# Designing an antibody Fv against a Caulobacter chemoreceptor zinc-binding domain-containing protein

Target sequence: MDLTEEAHAHARIYNELVDAVADKRQVDAAKLRADRQCNTGQWLHGPLQQRWAGNHTYLNCVEAHREFHQAAAEVADLINRGEYAEANRRLRNGNRLSMASSGLTTAFRRIRLALDTVTA

Starting Fv, with each chain numbered sequentially: VH: EVQLVQSGAEVKKPGSSVKVSCKASGGTFGKSTISWVRQAPGQGLEWMGVIIILIDTTNYAQKFQGRVTITADESTSTAYMELSSLRSEDTAVYYCARDDFSLGLVGFGYWGQGTLVTVSS VL: NFMLTQPHSVSESPGKTVTISCTRSSGSVRKFVAQWYQQRPGSAPTTVIYESKKRPSGVPDRFSGSIDSSSNSASLTISGLKTEDEADYYCQSEDFPRLIYVFGGGTKLTVL

Folding the sequences together gives this model.
């Protein structure tokens, strides 16, 4: 699993929501909410769970990933209801999604280090 | 503050089953890993199994595989342990123990008060 | 699965220092990390050391933990022994490839 690419993929979701507000476009909130369906989610709940299920670094990564998807889906719901001013406010730093994005990046770095330590 | 309150003591006959409850208050139940640990009179602590709420995953000690079932109900913040085909050597105090992975303390930071289960004919 | 071995009992006089060992058997490739619990008669266990060396809030600094990875051994050291330290002490560790938690057999500390 390339966790640098997964971090970039999740950052693109954030940017897509910013663009969707600006363009007043509908977004698939249900897909965003389904954290287990993306590449990261399939990995976390598939092979990594089999090896790491009780580990705090793993569990915090699972939680951080779920939180990101839920925060993103919340913004998508606002966009889809036409609440563009509120959606734009929620996209600013200091709100749920920006904090979830930072938390997920931190969780990816920590789990990468843990995996490298076992492999080395 | 986190508290774990268990159901009351039980007296059971050999061959029956027991289901002990563990109600959590305080903290976030969904960030809990709940283990069940028993202690026979005058004996040490014996881990029986775990449920990890976040990923809905259980595992059991080999000794209890096939006899123990651990479940949780998030709506009531309650975990359960059911032990079947009881024998006299299952007489013990049964504890629930909570590991909250978001609090930074590794291990069983919170324990229930214990539930005495006595198995006698 | 691995086992954790502790001495059955230790004793020492008030004011002295005691060390309780916990040795992990072979069978795990993971770094040895141990927790320590104190249990007084009739009470549930409480944490005195976690992650081998860390002390929870409220646990006196005369409780300390150490780890020796080369010998697969953890130790709980209690200095300045008080009669209130008389209790059973358990080490515990995890085997996360198997999602298994293991306790040592326990050590009865007597303070004479």
């Amino acid at each position: 699993m390339d966790l640098t690419e997964e971090a970039h993929a999740h950052a693109r979701i954030y940017n897509e929501l910013v663009d969707a507000v600006a363009d007043k476009r509908q977004v698939d909130a249900a897909k965003l909410r389904a954290d287990r369906q993306c590449n990261t989610g399939q990995w976390l709940h598939g092979p990594l769970q089999q090896r790491w299920a009780g580990n705090h670094t793993y569990l915090n990564c699972v939680e951080a990933h779920r939180e990101f998807h839920q925060a993103a889906a919340e913004v998508a719901d606002l966009i889809n209801r036409g609440e563009y001013a509120e959606a734009n406010r929620r996209l600013r730093n200091g709100n749920r999604l920006s904090m979830a994005s930072s938390g997920l990046t931190t969780a990816f770095r920590r789990i990468r280090l843990a995996l490298d330590t076992v492999t080395a | 503050e986190v508290q774990l309150v268990q159901s009351g003591a039980e007296v059971k006959k050999p061959g029956s089953s027991v289901k002990v409850s563990c109600k959590a208050s305080g903290g976030t139940f969904g960030k809990s890993t709940i283990s069940w640990v028993r202690q026979a009179p005058g004996q040490g602590l014996e881990w029986m199994g775990v449920i990890i709420i976040l990923i809905d995953t259980t595992n059991y000690a080999q000794k209890f595989q096939g006899r123990v079932t651990i479940t949780a109900d998030e709506s009531t913040s309650t975990a359960y342990m059911e032990l079947s085909s009881l024998r006299s050597e299952d007489t013990a105090v049964y504890y629930c123990a909570r590991d909250d992975f978001s609090l930074g303390l590794v291990g069983f930071g919170y324990w229930g008060q214990g539930t005495l289960v006595t198995v006698s004919s | 699965n691995f086992m954790l071995t502790q001495p059955h009992s230790v004793s020492e006089s008030p004011g002295k220092t005691v060390t309780i060992s916990c040795t992990r058997s072979s069978g795990s490739v993971r770094k040895f990390v141990a927790q320590w619990y104190q249990q007084r008669p009739g009470s549930a266990p409480t944490t005195v050391i976690y992650e081998s060396k860390k002390r929870p809030s409220g646990v006196p600094d005369r409780f300390s933990g150490s780890i020796d990875s080369s010998s697969n051994s953890a130790s709980l050291t209690i200095s300045g022994l008080k009669t209130e330290d008389e209790a059973d002490y358990y080490c515990q560790s995890e085997d996360f490839p198997r999602l298994i938690y293991v306790f040592g057999g326990g050590t009865k500390l007597t303070v004479l």

Every structure and binding effect described here is computed rather than measured.

## The hydrophobic center

Round 1 pairs heavy-chain F101L with light-chain R30G. Heavy-chain F101 rests against target H56, L59 and N60, with a backbone hydrogen bond to N60, while light-chain R30 lies near target R51. As a result of the pair, predicted affinity decreases sharply, and the starting design stays. The variant cannot be placed reliably on the target, so contacts offer no explanation and neither edit can be singled out.

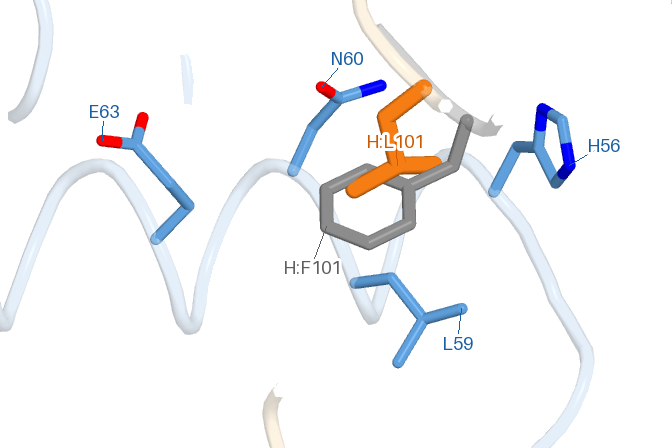
Heavy-chain F101L, with the old side chain gray, the new one orange, and target H56, L59, N60 and E63 blue. Dashes in these pictures mark polar contacts in a single prediction; the description keeps to bonds found in a majority of the models.

Round 2 makes heavy-chain I55V in CDR-H2, where isoleucine touches target Q49 and A53. Predicted binding after I55V is weaker, and the edit is dropped. Valine meets target Q49, L59 and V62 but leaves A53, and heavy-chain F101 gains target E63. The shorter side chain probably fills this surface less well, despite its new neighbors.

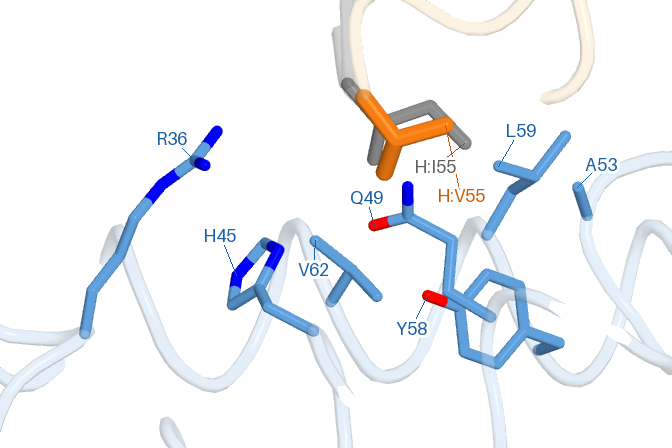
Heavy-chain I55V among target residues including Q49, A53, L59 and V62.

## The charged edges

Round 3 tries light-chain R30E in CDR-L1, where arginine sits close to the similarly charged target R51. The computed call on R30E: better, so it enters the best design so far. Glutamate has no stable target partner in this model. Light-chain F96 gains packing against target W52 and a backbone hydrogen bond with G54, while heavy-chain I52 loses target A53. Relieving charge repulsion probably lets the light chain settle more favorably.

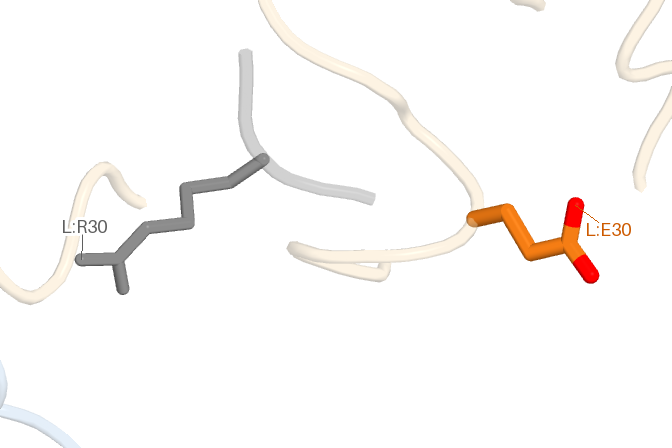
Light-chain R30E, with the old binder laid onto the new pose and no target residue near enough to draw.

Round 4 makes heavy-chain G30R in CDR-H1, where glycine has no consistent contact with the target. I'd call G30R a predicted winner for binding, and it is carried forward. Arginine forms a salt bridge with target E63 and lies against target R66. The bridge plausibly outweighs both the nearby like charge and some packing lost by heavy-chain L54 and I55.

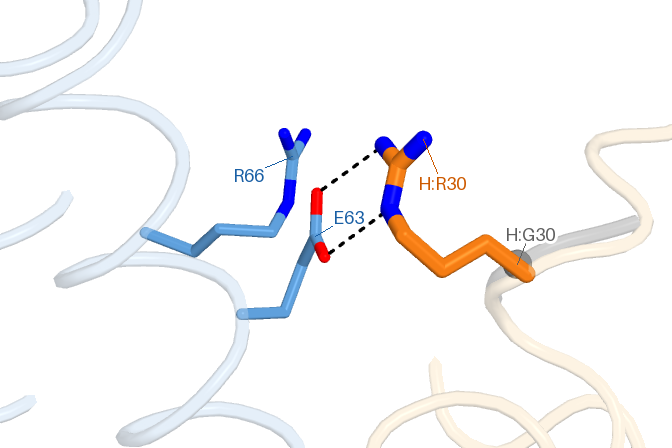
Heavy-chain G30R beside target E63 and R66.

## CDR-H3 and target H56

Round 5 tests heavy-chain F101H. The phenylalanine currently touches target H56, L59, N60 and E63. As a result of F101H, predicted affinity falls steeply, and phenylalanine stays. Histidine keeps most of that packing and the backbone hydrogen bond to N60, but loses E63, while heavy-chain R30 stops packing against target R66. These small changes hardly explain so large a drop. The site may need a large nonpolar ring, which the smaller, more polar histidine cannot supply.

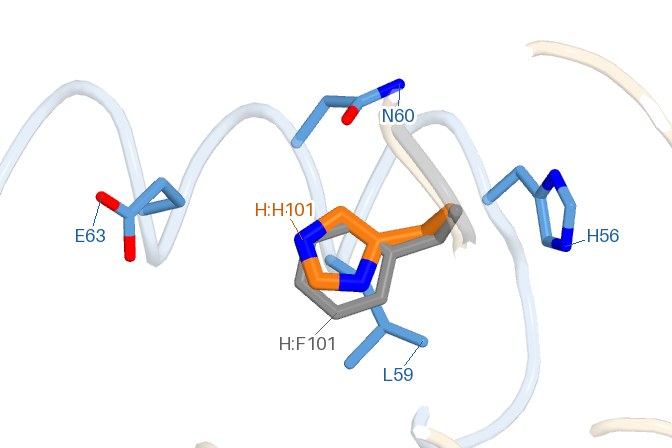
Heavy-chain F101H with target H56, L59, N60 and E63.

Round 6 makes heavy-chain V106R, replacing a valine that leans on target H56. Modelled binding after V106R is about the same, and the edit is not kept. Arginine still touches H56. Heavy-chain I52 regains target A53, while light-chain F96 loses its bond to target G54 and light-chain P97 leaves target R51. Arginine's hydrocarbon stem may simply stand in for valine.

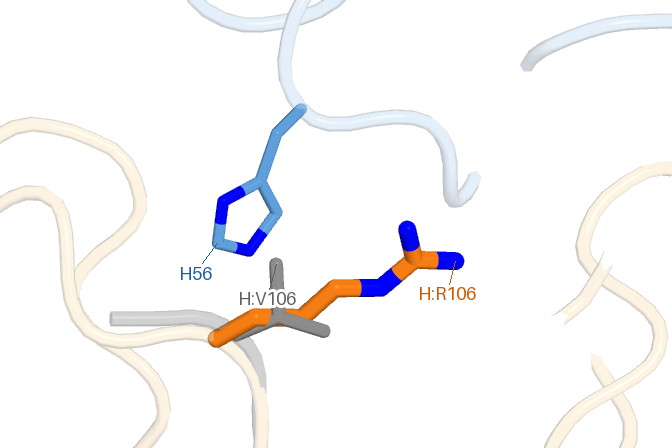
Heavy-chain V106R next to target H56.

## CDR-H2 and its partner loops

Round 7 combines heavy-chain I55L with light-chain F96M in CDR-L3. The isoleucine contacts target Q49 and A53. The phenylalanine covers target W52, G54 and N55, with a backbone hydrogen bond to G54. The predicted call on the pair: no real difference, so neither is kept. Leucine adds target Y58, L59 and V62, whereas methionine gives up W52 and the hydrogen bond. A gain may cancel a loss, or both edits may be nearly neutral.

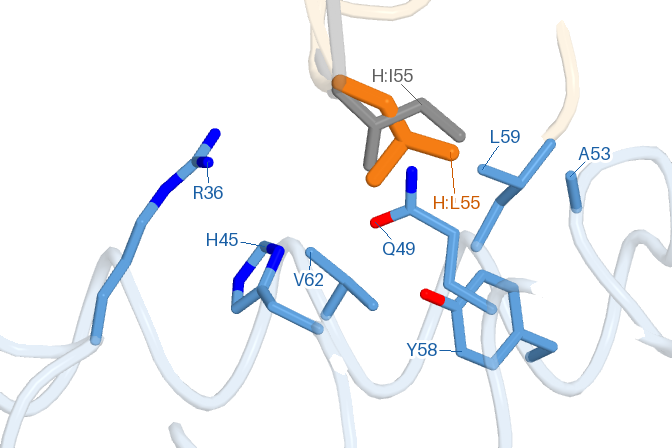
Heavy-chain I55L among target residues including Q49, A53, Y58, L59 and V62.

Round 8 pairs heavy-chain I53P with light-chain P97S. The isoleucine makes no lasting target contact, and the light-chain proline rests on target R51. I'd call this pair a winner for predicted binding, and both edits join the best design so far. Light-chain S97 forms a backbone-to-backbone hydrogen bond with R51, although light-chain F96 loses its bond to target G54. Heavy-chain P53 still has no steady partner, but neighboring L54 gains a backbone hydrogen bond to target R36, and I55 adds target Y58 and L59. Proline restricts the backbone, so adding one may shape CDR-H2 while removing one frees CDR-L3. Their contributions cannot be separated.

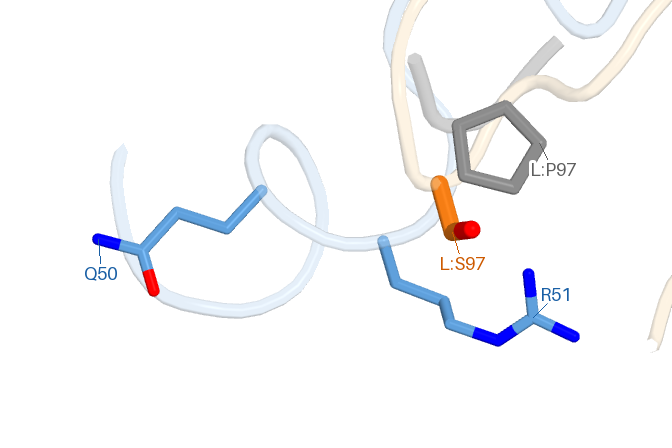
Light-chain P97S beside target Q50 and R51.

Round 9 makes heavy-chain K31Y/I55L. The lysine lies against target E63, and the isoleucine now spans target Q49, A53, Y58, L59 and V62. As a result of K31Y/I55L, expected affinity decreases greatly, and both edits are discarded. No dependable model of the complex emerges. I55L was tolerated in round 7, which casts suspicion on losing the positive charge near E63, but that design differed elsewhere and K31Y is not isolated.

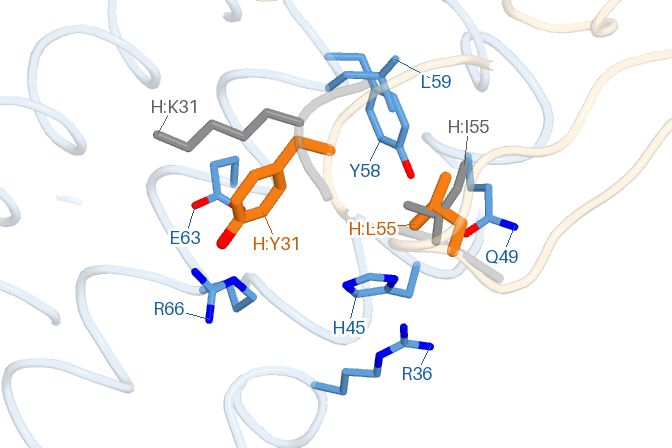
Heavy-chain K31Y/I55L laid onto the earlier design's pose, with target residues including Q49, Y58, L59 and E63.

Round 10 combines heavy-chain F101L with light-chain F96L. The heavy-chain ring contacts target H56, L59 and N60, and the light-chain ring contacts target W52, G54 and N55. Predicted binding after the pair is far weaker, so both rings stay. Heavy-chain L101 loses N60, including the hydrogen bond, and light-chain L96 loses W52. Light-chain S97's bond to target R51 also disappears. Leucine seems to lack the reach and flat face needed at one or both sites.

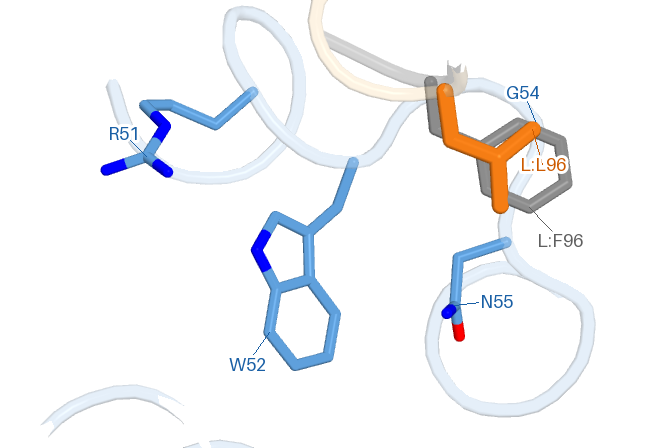
Light-chain F96L with target R51, W52, G54 and N55.

## Heavy-chain contacts along the target helix

Round 11 makes heavy-chain R30Y/I52T. The arginine bridges to target E63 and touches R66, while the isoleucine sits on target L59. The computed call on R30Y/I52T: much worse, and the pair is dropped. Tyrosine packs against R66 and hydrogen-bonds to it, but the salt bridge is gone. Threonine keeps L59. Elsewhere, heavy-chain T57 loses its hydrogen bond to target Q49, light-chain F96 leaves target W52, and light-chain S97 loses its bond to target R51. Both the missing charge pair and this wider loosening may contribute.

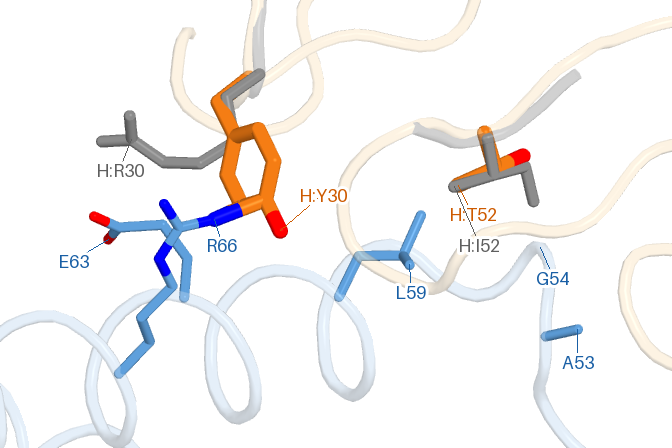
Heavy-chain R30Y/I52T with target A53, G54, L59, E63 and R66.

Round 12 tries heavy-chain D99E in CDR-H3, where aspartate touches and hydrogen-bonds to target H56. I'd call D99E a predicted loser for binding, so aspartate stays. Glutamate preserves those interactions, while light-chain S97 loses its bond to target R51 and light-chain F96 regains its bond to target G54. The local contacts do not explain the loss, though the extra methylene may shift the fit.

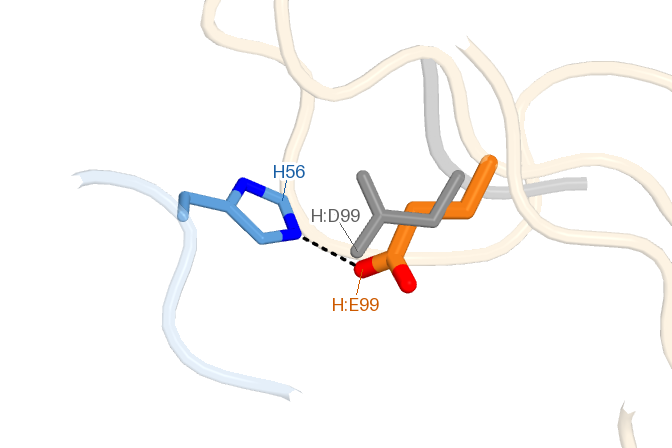
Heavy-chain D99E beside target H56.

Round 13 pairs heavy-chain L54K with light-chain Y101T. The leucine nestles against target V62 and E63, with a backbone hydrogen bond to R36, while the tyrosine only grazes target G54. As a result of these edits, predicted affinity drops sharply, and neither is kept. The modelled placement is too uncertain to read contacts from. Putting a charge against nonpolar V62 could be costly, but the tyrosine might also support its own loop.

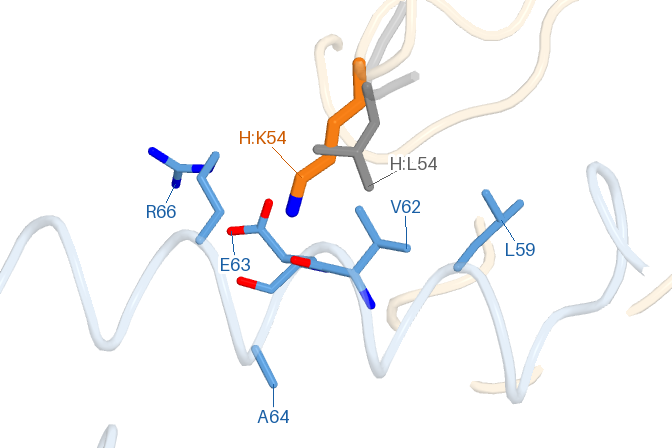
Heavy-chain L54K laid onto the earlier design's pose, with target residues including L59, V62, E63 and R66.

Round 14 tests heavy-chain I52T alone, replacing the isoleucine on target L59. Computed binding after I52T is weaker, and isoleucine stays. Threonine still touches L59, but the same interactions with target Q49, W52 and R51 vanish as in round 11. Isoleucine's nonpolar bulk may help seat the surrounding loops. The larger drop in round 11 suggests that heavy-chain R30Y carries a cost of its own.

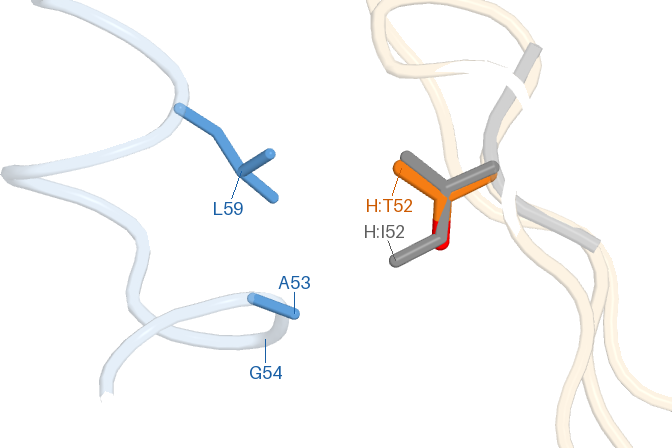
Heavy-chain I52T with target A53, G54 and L59.

## The whole interface

The best design overall comes from round 8 and carries heavy-chain G30R/I53P and light-chain R30E/P97S. It is predicted to bind far better than the start. Its confidently modelled interface also shows salt bridges from light-chain E30 to target R51 and from heavy-chain D56 to target R36.

Final sequence: VH: EVQLVQSGAEVKKPGSSVKVSCKASGGTFRKSTISWVRQAPGQGLEWMGVIIPLIDTTNYAQKFQGRVTITADESTSTAYMELSSLRSEDTAVYYCARDDFSLGLVGFGYWGQGTLVTVSS VL: NFMLTQPHSVSESPGKTVTISCTRSSGSVEKFVAQWYQQRPGSAPTTVIYESKKRPSGVPDRFSGSIDSSSNSASLTISGLKTEDEADYYCQSEDFSRLIYVFGGGTKLTVL

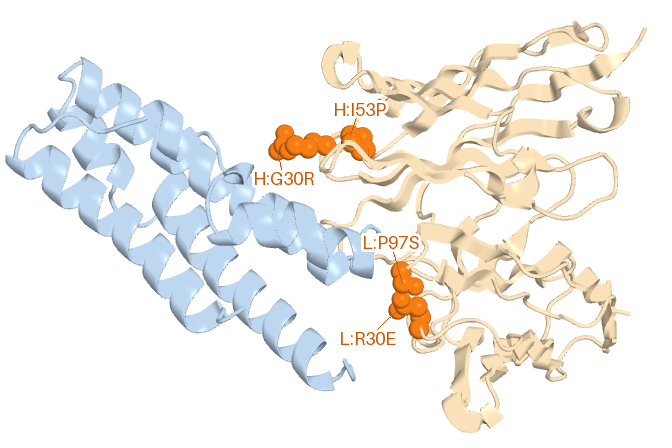
The final complex, with the target pale blue, the binder pale orange, and side chains that differ from the start as orange spheres.

The predictions favor a nonpolar center, with phenylalanine at heavy-chain 101 against target H56, L59 and N60, and isoleucines at heavy-chain 52 and 55 around L59. Beside it, a short acid at heavy-chain 99 suits target H56. Heavy-chain K31 and L54 and light-chain F96 look worth preserving, though that evidence comes only from paired edits.

At the edges they favor complementary charges: arginine at heavy-chain 30 for target E63, and glutamate at light-chain 30 near target R51. Heavy-chain P53 and light-chain S97 are favored together, while heavy-chain 106 accepts valine or arginine. They argue against shrinking the central hydrophobic side chains, making them polar, or lengthening heavy-chain D99, even when the immediate contacts appear to survive.